# Nanobody mutations against ribosomal protein uL6

The target is bacterial large ribosomal subunit protein uL6: MSRIGKKPVVVPKGVTVTIDGSTVTVKGPKGTLTRTFDPRIKISLIEDQIIVERTSEEKEVRALHGTTRALIQNMVTGVSEGFSVTLKIRGVGYRAELKGKDLQMSLGFSHPVVIQSIEGIQFQVPSADTVVVSGIDKQLVTQVAANIRRYRIPDAYKGKGIWYEGEQRPLKPGKAVGKGK

Starting nanobody (numbered sequentially along the chain): EVQLVESGGGLVKPGGSLRLSCAASGFIFSLFTMAWFRQAPGKEREFVSAITSGGSTHYADSVKGRFTISRDNAKNSLYLQMNSLRAEDTAVYYCAAKFLVVGPPGHPELYLYWGQGTLVTVSS

Co-folded model of the target and the binder:
Amino acid sequence: MSRIGKKPVVVPKGVTVTIDGSTVTVKGPKGTLTRTFDPRIKISLIEDQIIVERTSEEKEVRALHGTTRALIQNMVTGVSEGFSVTLKIRGVGYRAELKGKDLQMSLGFSHPVVIQSIEGIQFQVPSADTVVVSGIDKQLVTQVAANIRRYRIPDAYKGKGIWYEGEQRPLKPGKAVGKGK
Amino acid sequence: EVQLVESGGGLVKPGGSLRLSCAASGFIFSLFTMAWFRQAPGKEREFVSAITSGGSTHYADSVKGRFTISRDNAKNSLYLQMNSLRAEDTAVYYCAAKFLVVGPPGHPELYLYWGQGTLVTVSS
């Protein structure tokens, strides 16, 4: 008896699910996502619930079972509520702004960093120190946010750089006050 | 985790050819501009070639007509066909990836991910 398979994915109002073998399509108010999963995991739709069942008790199949259920949940959540990642920019002279739909950041390079918007991703800059990356595809949203943060990973001493909102990272006590150079 | 792994370097005589490959993982390859840079001993890293997500190609003047960049998005792979090799092409060649950033393809600071490099030696 699968313990992970006992927790079906609830399909909210406004979301339509189509299952064709191992291929799942979810359509909701924010868009449509389609993904094909490993056939060793059986996926079915009963009323307003997506049921995810493994076909064996092998260790690999048990891991796929949990991953598949989680990915389907992300698809349903994405097309209904959407996903966002908030980034915080710290440092003198570092800032962000919208340039049309594109993201422009001043991060101390020889020129500003301009990130082009793409289908499925929306940038918002509620303040010069805050960037919100939004979309329905969790993997895409997460990857875009990670690439933005990588331009200025937080400095270990003063924490200058781009942080995930709520990220906690202990800073090293600096000797900079006593030496200056 | 992002990885770029170059291969195909080696020793070749002047006038010869080599084909470099770069295997990519950990990112959505089709969305990236991919590039080759090179660094000779004691010299600064220099731009060689780039290919955008849309397939547009760019070349440094020193390699135009001799080198051809290509990509295979199905295999998450970048290639550099190097023909008519010269001694001055001797360098470590690096694969690099740029994500959605507007700017000239030759600016290394725009590239987020870099491979470890593969050595190309052009010598008699």

All structures and binding outcomes here are computed predictions, and none has been checked by experiment.

## Round 1: L112Q and Y113Q

Consider L112Q and Y113Q in CDR3. Relative to the starting sequence, predicted affinity is lowered. Originally, L112 lies against target N147, R150 and Y151, while Y113 hydrogen-bonds to N147 and rests on R150. The mutant cannot be placed reliably on the target, so lost packing is only a plausible explanation. The starting design remains the parent sequence.

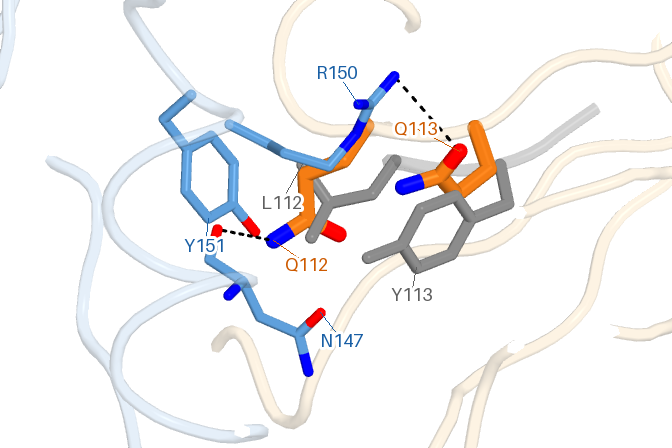
L112Q and Y113Q, with old side chains gray, new ones orange, and target N147, R150 and Y151 blue. The close-ups each come from a single predicted structure, whose polar contacts are dashed; the text counts only contacts that most of the models share.

## Round 2: I28T and E109G

As a result of I28T and E109G, predicted affinity decreases. In CDR1, I28 packs against target Q143 and bonds to it through the backbone, whereas T28 offers only a hydrogen bond. In CDR3, E109 touches target F109 and H111 and hydrogen-bonds to S110, but glycine merely grazes target Y151. Either loss could matter, and the pair is dropped.

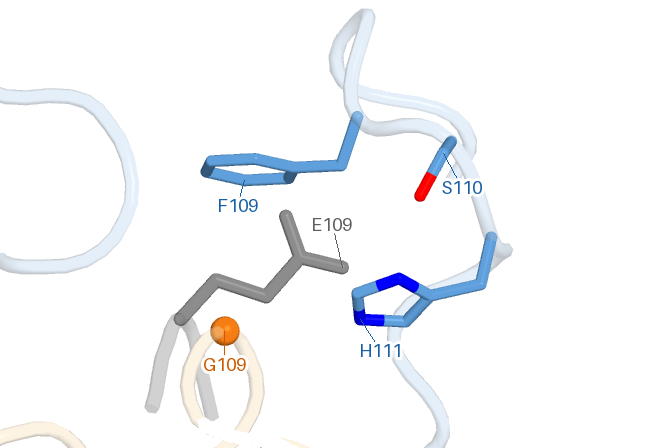
E109G beside target F109, S110 and H111.

## Round 3: L100I and Y113Q

The CDR3 pair L100I and Y113Q is predicted to be neutral for binding. L100 contacts target I115 and I118 and pairs its backbone with Q116; I100 simply packs against Q116 and I118. Q113 trades the tyrosine's contacts for a hydrogen bond to target R150, and binder F99 gains target I118. Gains and losses appear to balance, and the parent sequence stays.

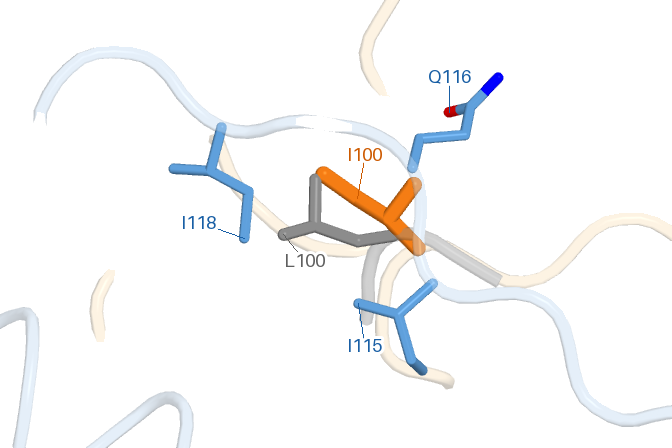
L100I with target I115, Q116 and I118.

## Round 4: F99L and Y113G

In the prediction, F99L with Y113G probably impairs binding. F99, in CDR3, sits against V144 and N147 on a target helix. Leucine keeps N147 but exchanges V144 for I115, while G113 gives up target N147 and R150. Binder I28 picks up target L140, apparently too little to offset removing two aromatic rings. Neither mutation is kept.

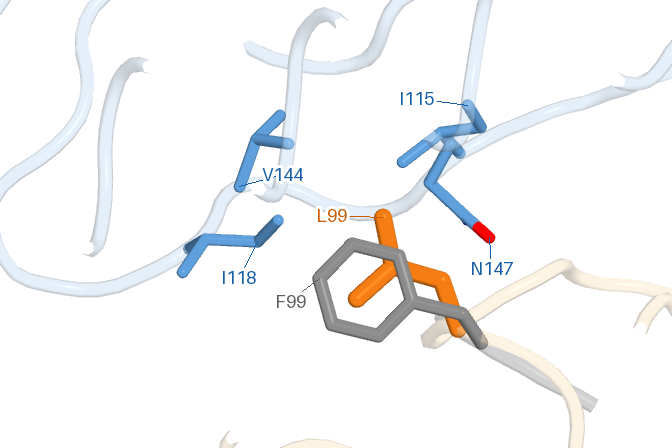
F99L among target I115, I118, V144 and N147.

## Round 5: F32L and L100I

Consider F32L and L100I. Relative to the parent sequence, modelled affinity is neither raised nor lowered. F32, in CDR1, only brushes target N147, so leucine has little to lose there. I100 keeps the backbone bond to target Q116 and packs against it in place of I115 and I118. Binder F27 and F99 gain target Q143 and I118 respectively, while binder I28 loses its bond to Q143. The parent sequence is unchanged.

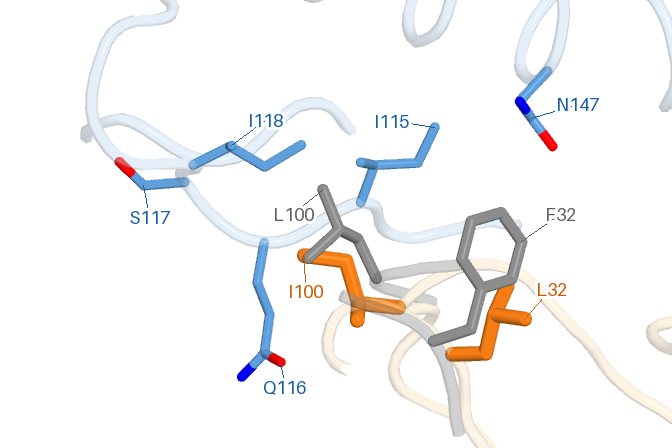
L100I and F32L near target I115, Q116, I118 and N147.

## Round 6: E109I

As a result of E109I, predicted affinity holds. Isoleucine loses the hydrogen bond to target S110 and only skims F109 and H111. Meanwhile, binder F32 and F99 reach target Q143, and the F99 backbone bonds to target N147. The glutamate's loop contacts therefore seem either minor or replaceable. The parent sequence retains E109.

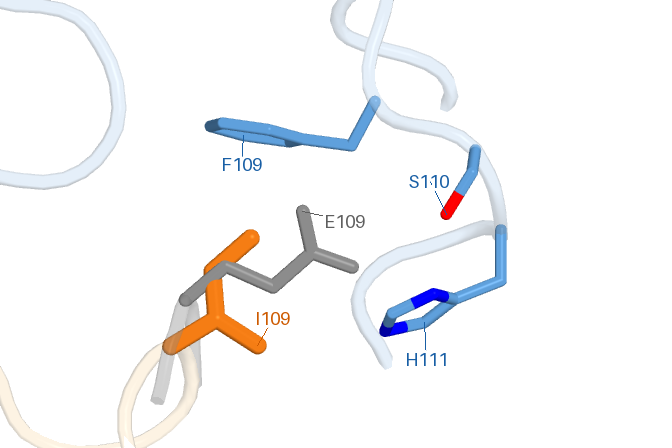
E109I beside target F109, S110 and H111.

## Round 7: I28M

I28M is predicted to be favorable for binding. Isoleucine engages only target Q143, whereas methionine gives up the backbone bond and lies across Q139, L140 and Q143. Its longer, flexible side chain likely covers more of this helix, including the nonpolar L140. M28 enters the parent sequence.

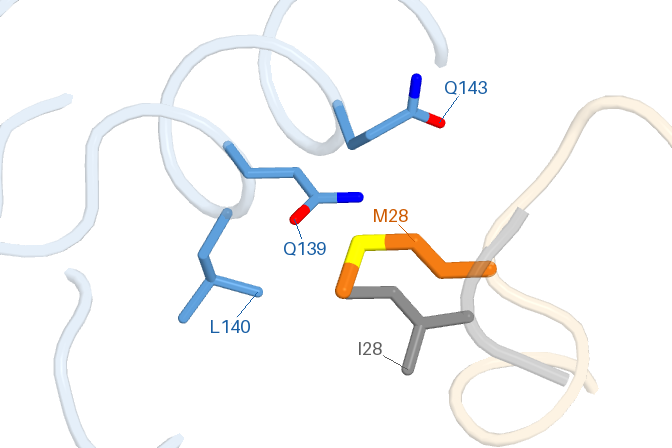
I28M against target Q139, L140 and Q143.

## Round 8: F99L and L100N

As modelled, F99L with L100N probably impairs binding. L99 keeps target V144 and exchanges N147 for I118. N100 preserves the backbone bond to target Q116 but loses the leucine's contact with I118. A smaller residue beside a polar one may cover this hydrophobic patch poorly, though their effects cannot be separated. Both are discarded.

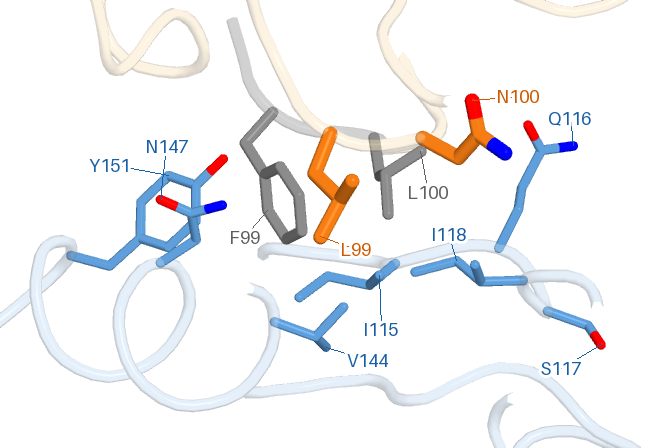
L100N and F99L among target Q116, I118, V144 and N147.

## Round 9: F32Q and V101T

Consider F32Q and V101T. Relative to the parent sequence, predicted affinity is greatly lowered. Position 32 grazes target N147 before and after. V101, in CDR3, nestles against target V113 and Y151, but threonine leaves them to hydrogen-bond with Q116, and binder L100 loses its backbone bond to that residue. The contacts suggest that the new hydroxyl disturbs a nonpolar site, although F32Q may contribute. The parent sequence stands.

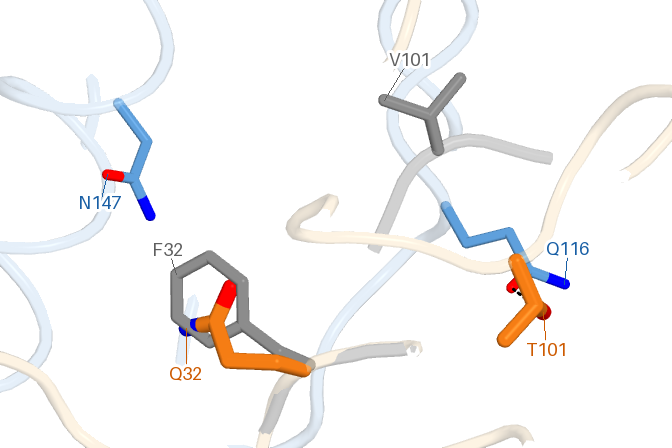
V101T and F32Q with target Q116 and N147, the old binder overlaid on the new pose.

## Round 10: P104G and Y113F

As a result of P104G and Y113F, computed affinity increases. F113 still rests on target R150 but lacks the tyrosine's hydrogen bond to N147. Neither proline nor glycine at CDR3 position 104 makes lasting contact with the target. Glycine may relax the loop, which would fit a new hydrogen bond from binder H107 to target H111, but neither mutation is tested alone. Both join the parent sequence.

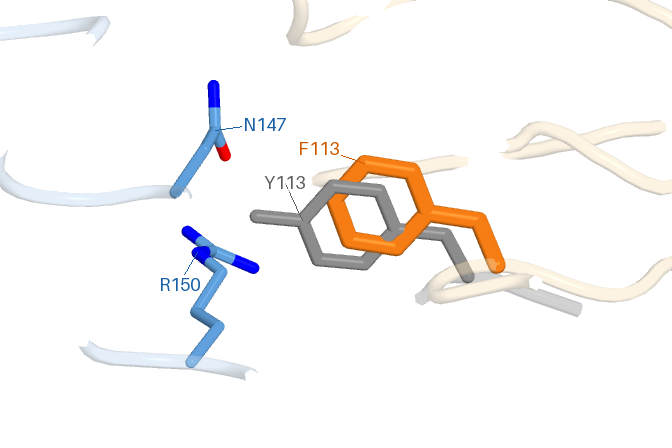
Y113F beside target N147 and R150.

## Round 11: F113D

F113D is expected to be neutral for binding. A salt bridge to target R150 replaces the ring's packing against it. Binder V101 gains target V113, while binder L100 loses target I115. Arginine offers both a packing surface and a positive charge, which may explain why such different partners serve equally well. The parent sequence keeps F113.

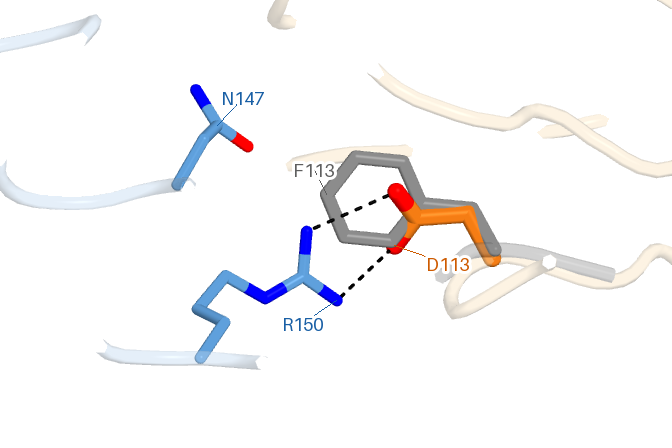
F113D beside target N147 and R150.

## Round 12: L31A

L31A, in CDR1, probably impairs binding according to the prediction. Leucine lightly touches target I118 and L140, and alanine makes no consistent contact. Binder L100 also loses target I115. These small changes do not fully explain the result, though L31 may support the neighboring packing. Leucine stays.

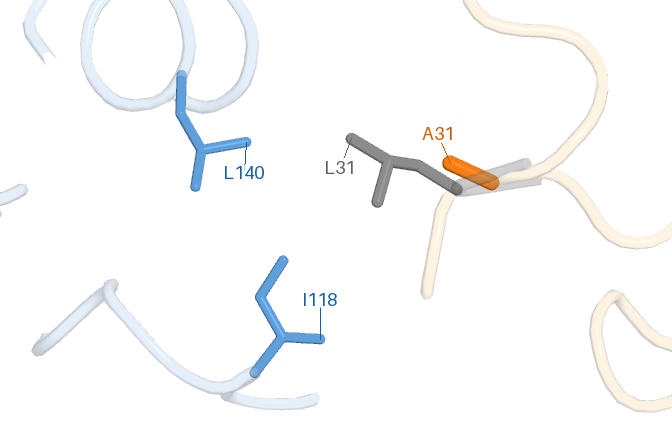
L31A near target I118 and L140.

## Round 13: L100I and V102I

Consider L100I and V102I in CDR3. Relative to the parent sequence, predicted affinity is raised. I100 keeps target I118 and the backbone bond to Q116, shifting its other packing from I115 to Q116. Like valine, I102 pairs its backbone with target V114 and touches V114 and Q116.

Nearby, binder F99 gains target I118 and Y151, and binder V101 gains target V113. Beta-branched residues favor an extended backbone, so the pair may seat this segment better along the target strand. L100I was neutral with other partners, which hints at a role for V102I without isolating it. Both are carried forward.

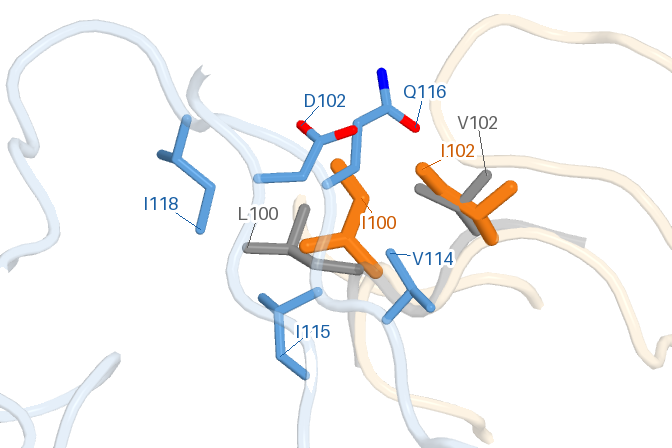
L100I and V102I along target V114, I115, Q116 and I118.

## Round 14: I102L and E109D

As a result of I102L and E109D, modelled affinity decreases. L102 repeats the isoleucine's contacts with target V114 and Q116. The shorter D109 still touches target F109 but loses the bond to S110. Since E109I lost that bond without penalty, the missing beta branch at binder position 102 may matter, but the contacts do not settle it. Neither mutation is adopted.

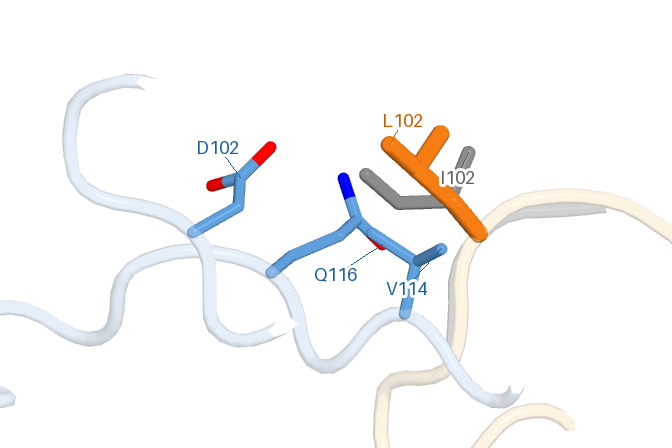
I102L with target D102, V114 and Q116.

## Round 15: V101D

V101D is predicted to be strongly unfavorable for binding. Aspartate abandons the valine's place against target V113 and Y151 and scarcely reaches Q116. Binder I100 and I102 gain contact with target I115 but lose their backbone bonds to Q116 and V114. The cost of burying a charge likely disrupts the strand pairing, echoing the polar threonine. V101 remains.

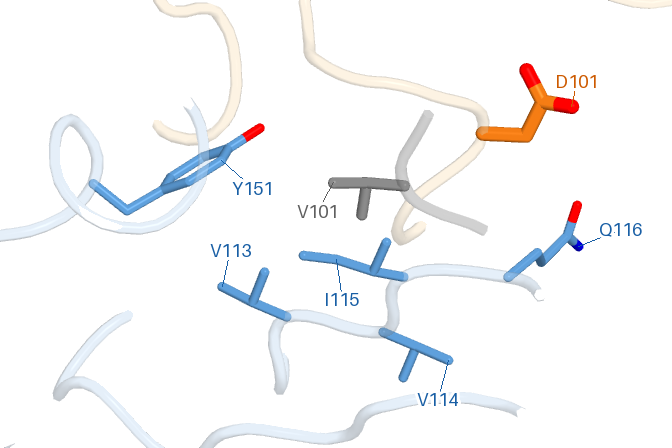
V101D among target V113, V114, I115, Q116 and Y151.

## Round 16: F99T

By prediction, F99T probably impairs binding severely. In the parent sequence, F99 spans target I115, I118, V144, N147 and Y151, and its backbone bonds to Y151. The mutant yields no dependable binding geometry. Threonine is presumably too small and polar to bridge strand and helix, and F99 is retained.

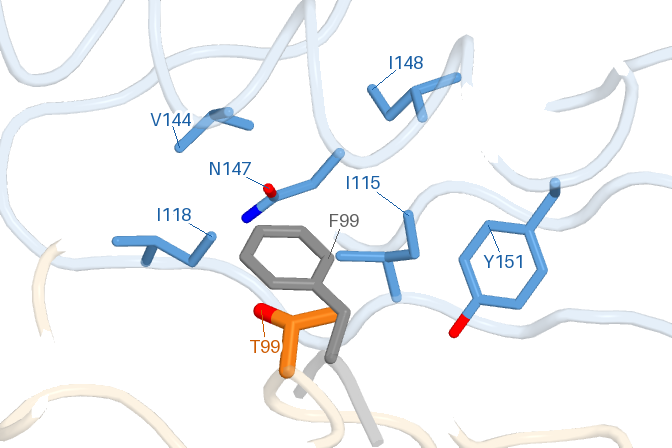
F99T among target I115, I118, V144, N147, I148 and Y151.

## Round 17: K98W and I102Y

Consider K98W and I102Y in CDR3. Relative to the parent sequence, computed affinity is sharply lowered. Both lysine and tryptophan only brush target Y151, and Y102 preserves the contacts with target V114 and Q116. However, binder V101 loses target V113 and Y151, even as binder L31 and L110 gain target L140 and F109 respectively. One or both bulky rings may pry V101 from its site. The pair is dropped.

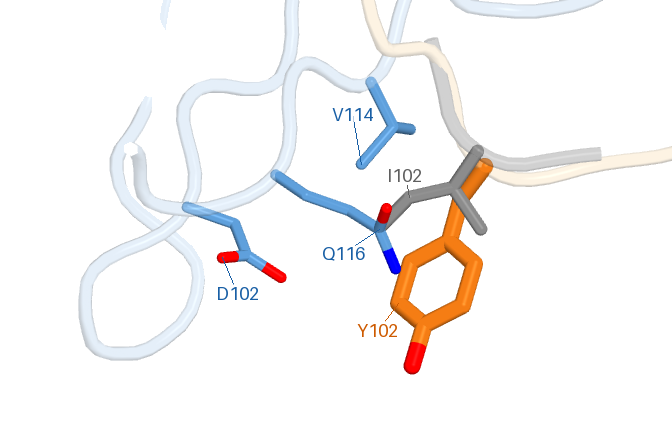
I102Y with target D102, V114 and Q116.

## Final design: I28M, L100I, V102I, P104G and Y113F

The best design comes from round 13. Its interface is modelled with confidence, and it is predicted to bind far better than the starting nanobody.

Final sequence: EVQLVESGGGLVKPGGSLRLSCAASGFMFSLFTMAWFRQAPGKEREFVSAITSGGSTHYADSVKGRFTISRDNAKNSLYLQMNSLRAEDTAVYYCAAKFIVIGGPGHPELYLFWGQGTLVTVSS

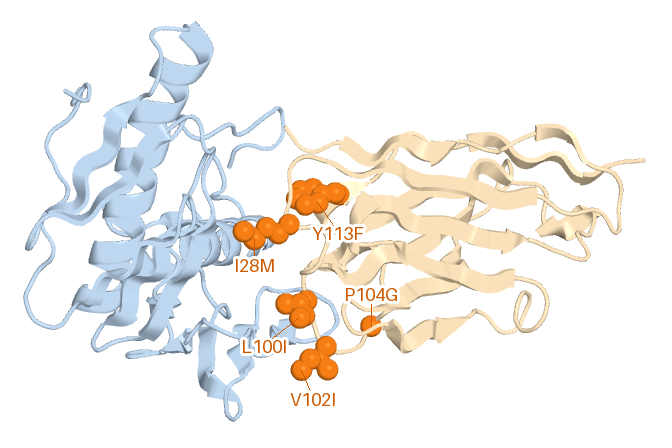
The final complex, with target pale blue, binder pale orange, and side chains that differ from the start as orange spheres.

## What uL6 wants from a binder

The predictions favor a CDR3 that pairs its backbone with target V114 and Q116 and fills the nonpolar surface between strand and helix. Binder positions 99 to 102 carry this interface, doing best with a large aromatic at 99, a small hydrophobic valine at 101, and isoleucines at 100 and 102. In CDR1, they favor methionine at 28 and leucine over alanine at 31.

The edges of the binder's interface look more tolerant. Position 113 can meet target R150 with a ring or an acid, and position 109 accepts glutamate or isoleucine. The best design also has leucine at 112 and glycine at 104, though neither is tested separately.

The predictions argue most strongly against a small polar residue at 99, polarity or charge at 101, and bulky aromatics placed together at 98 and 102.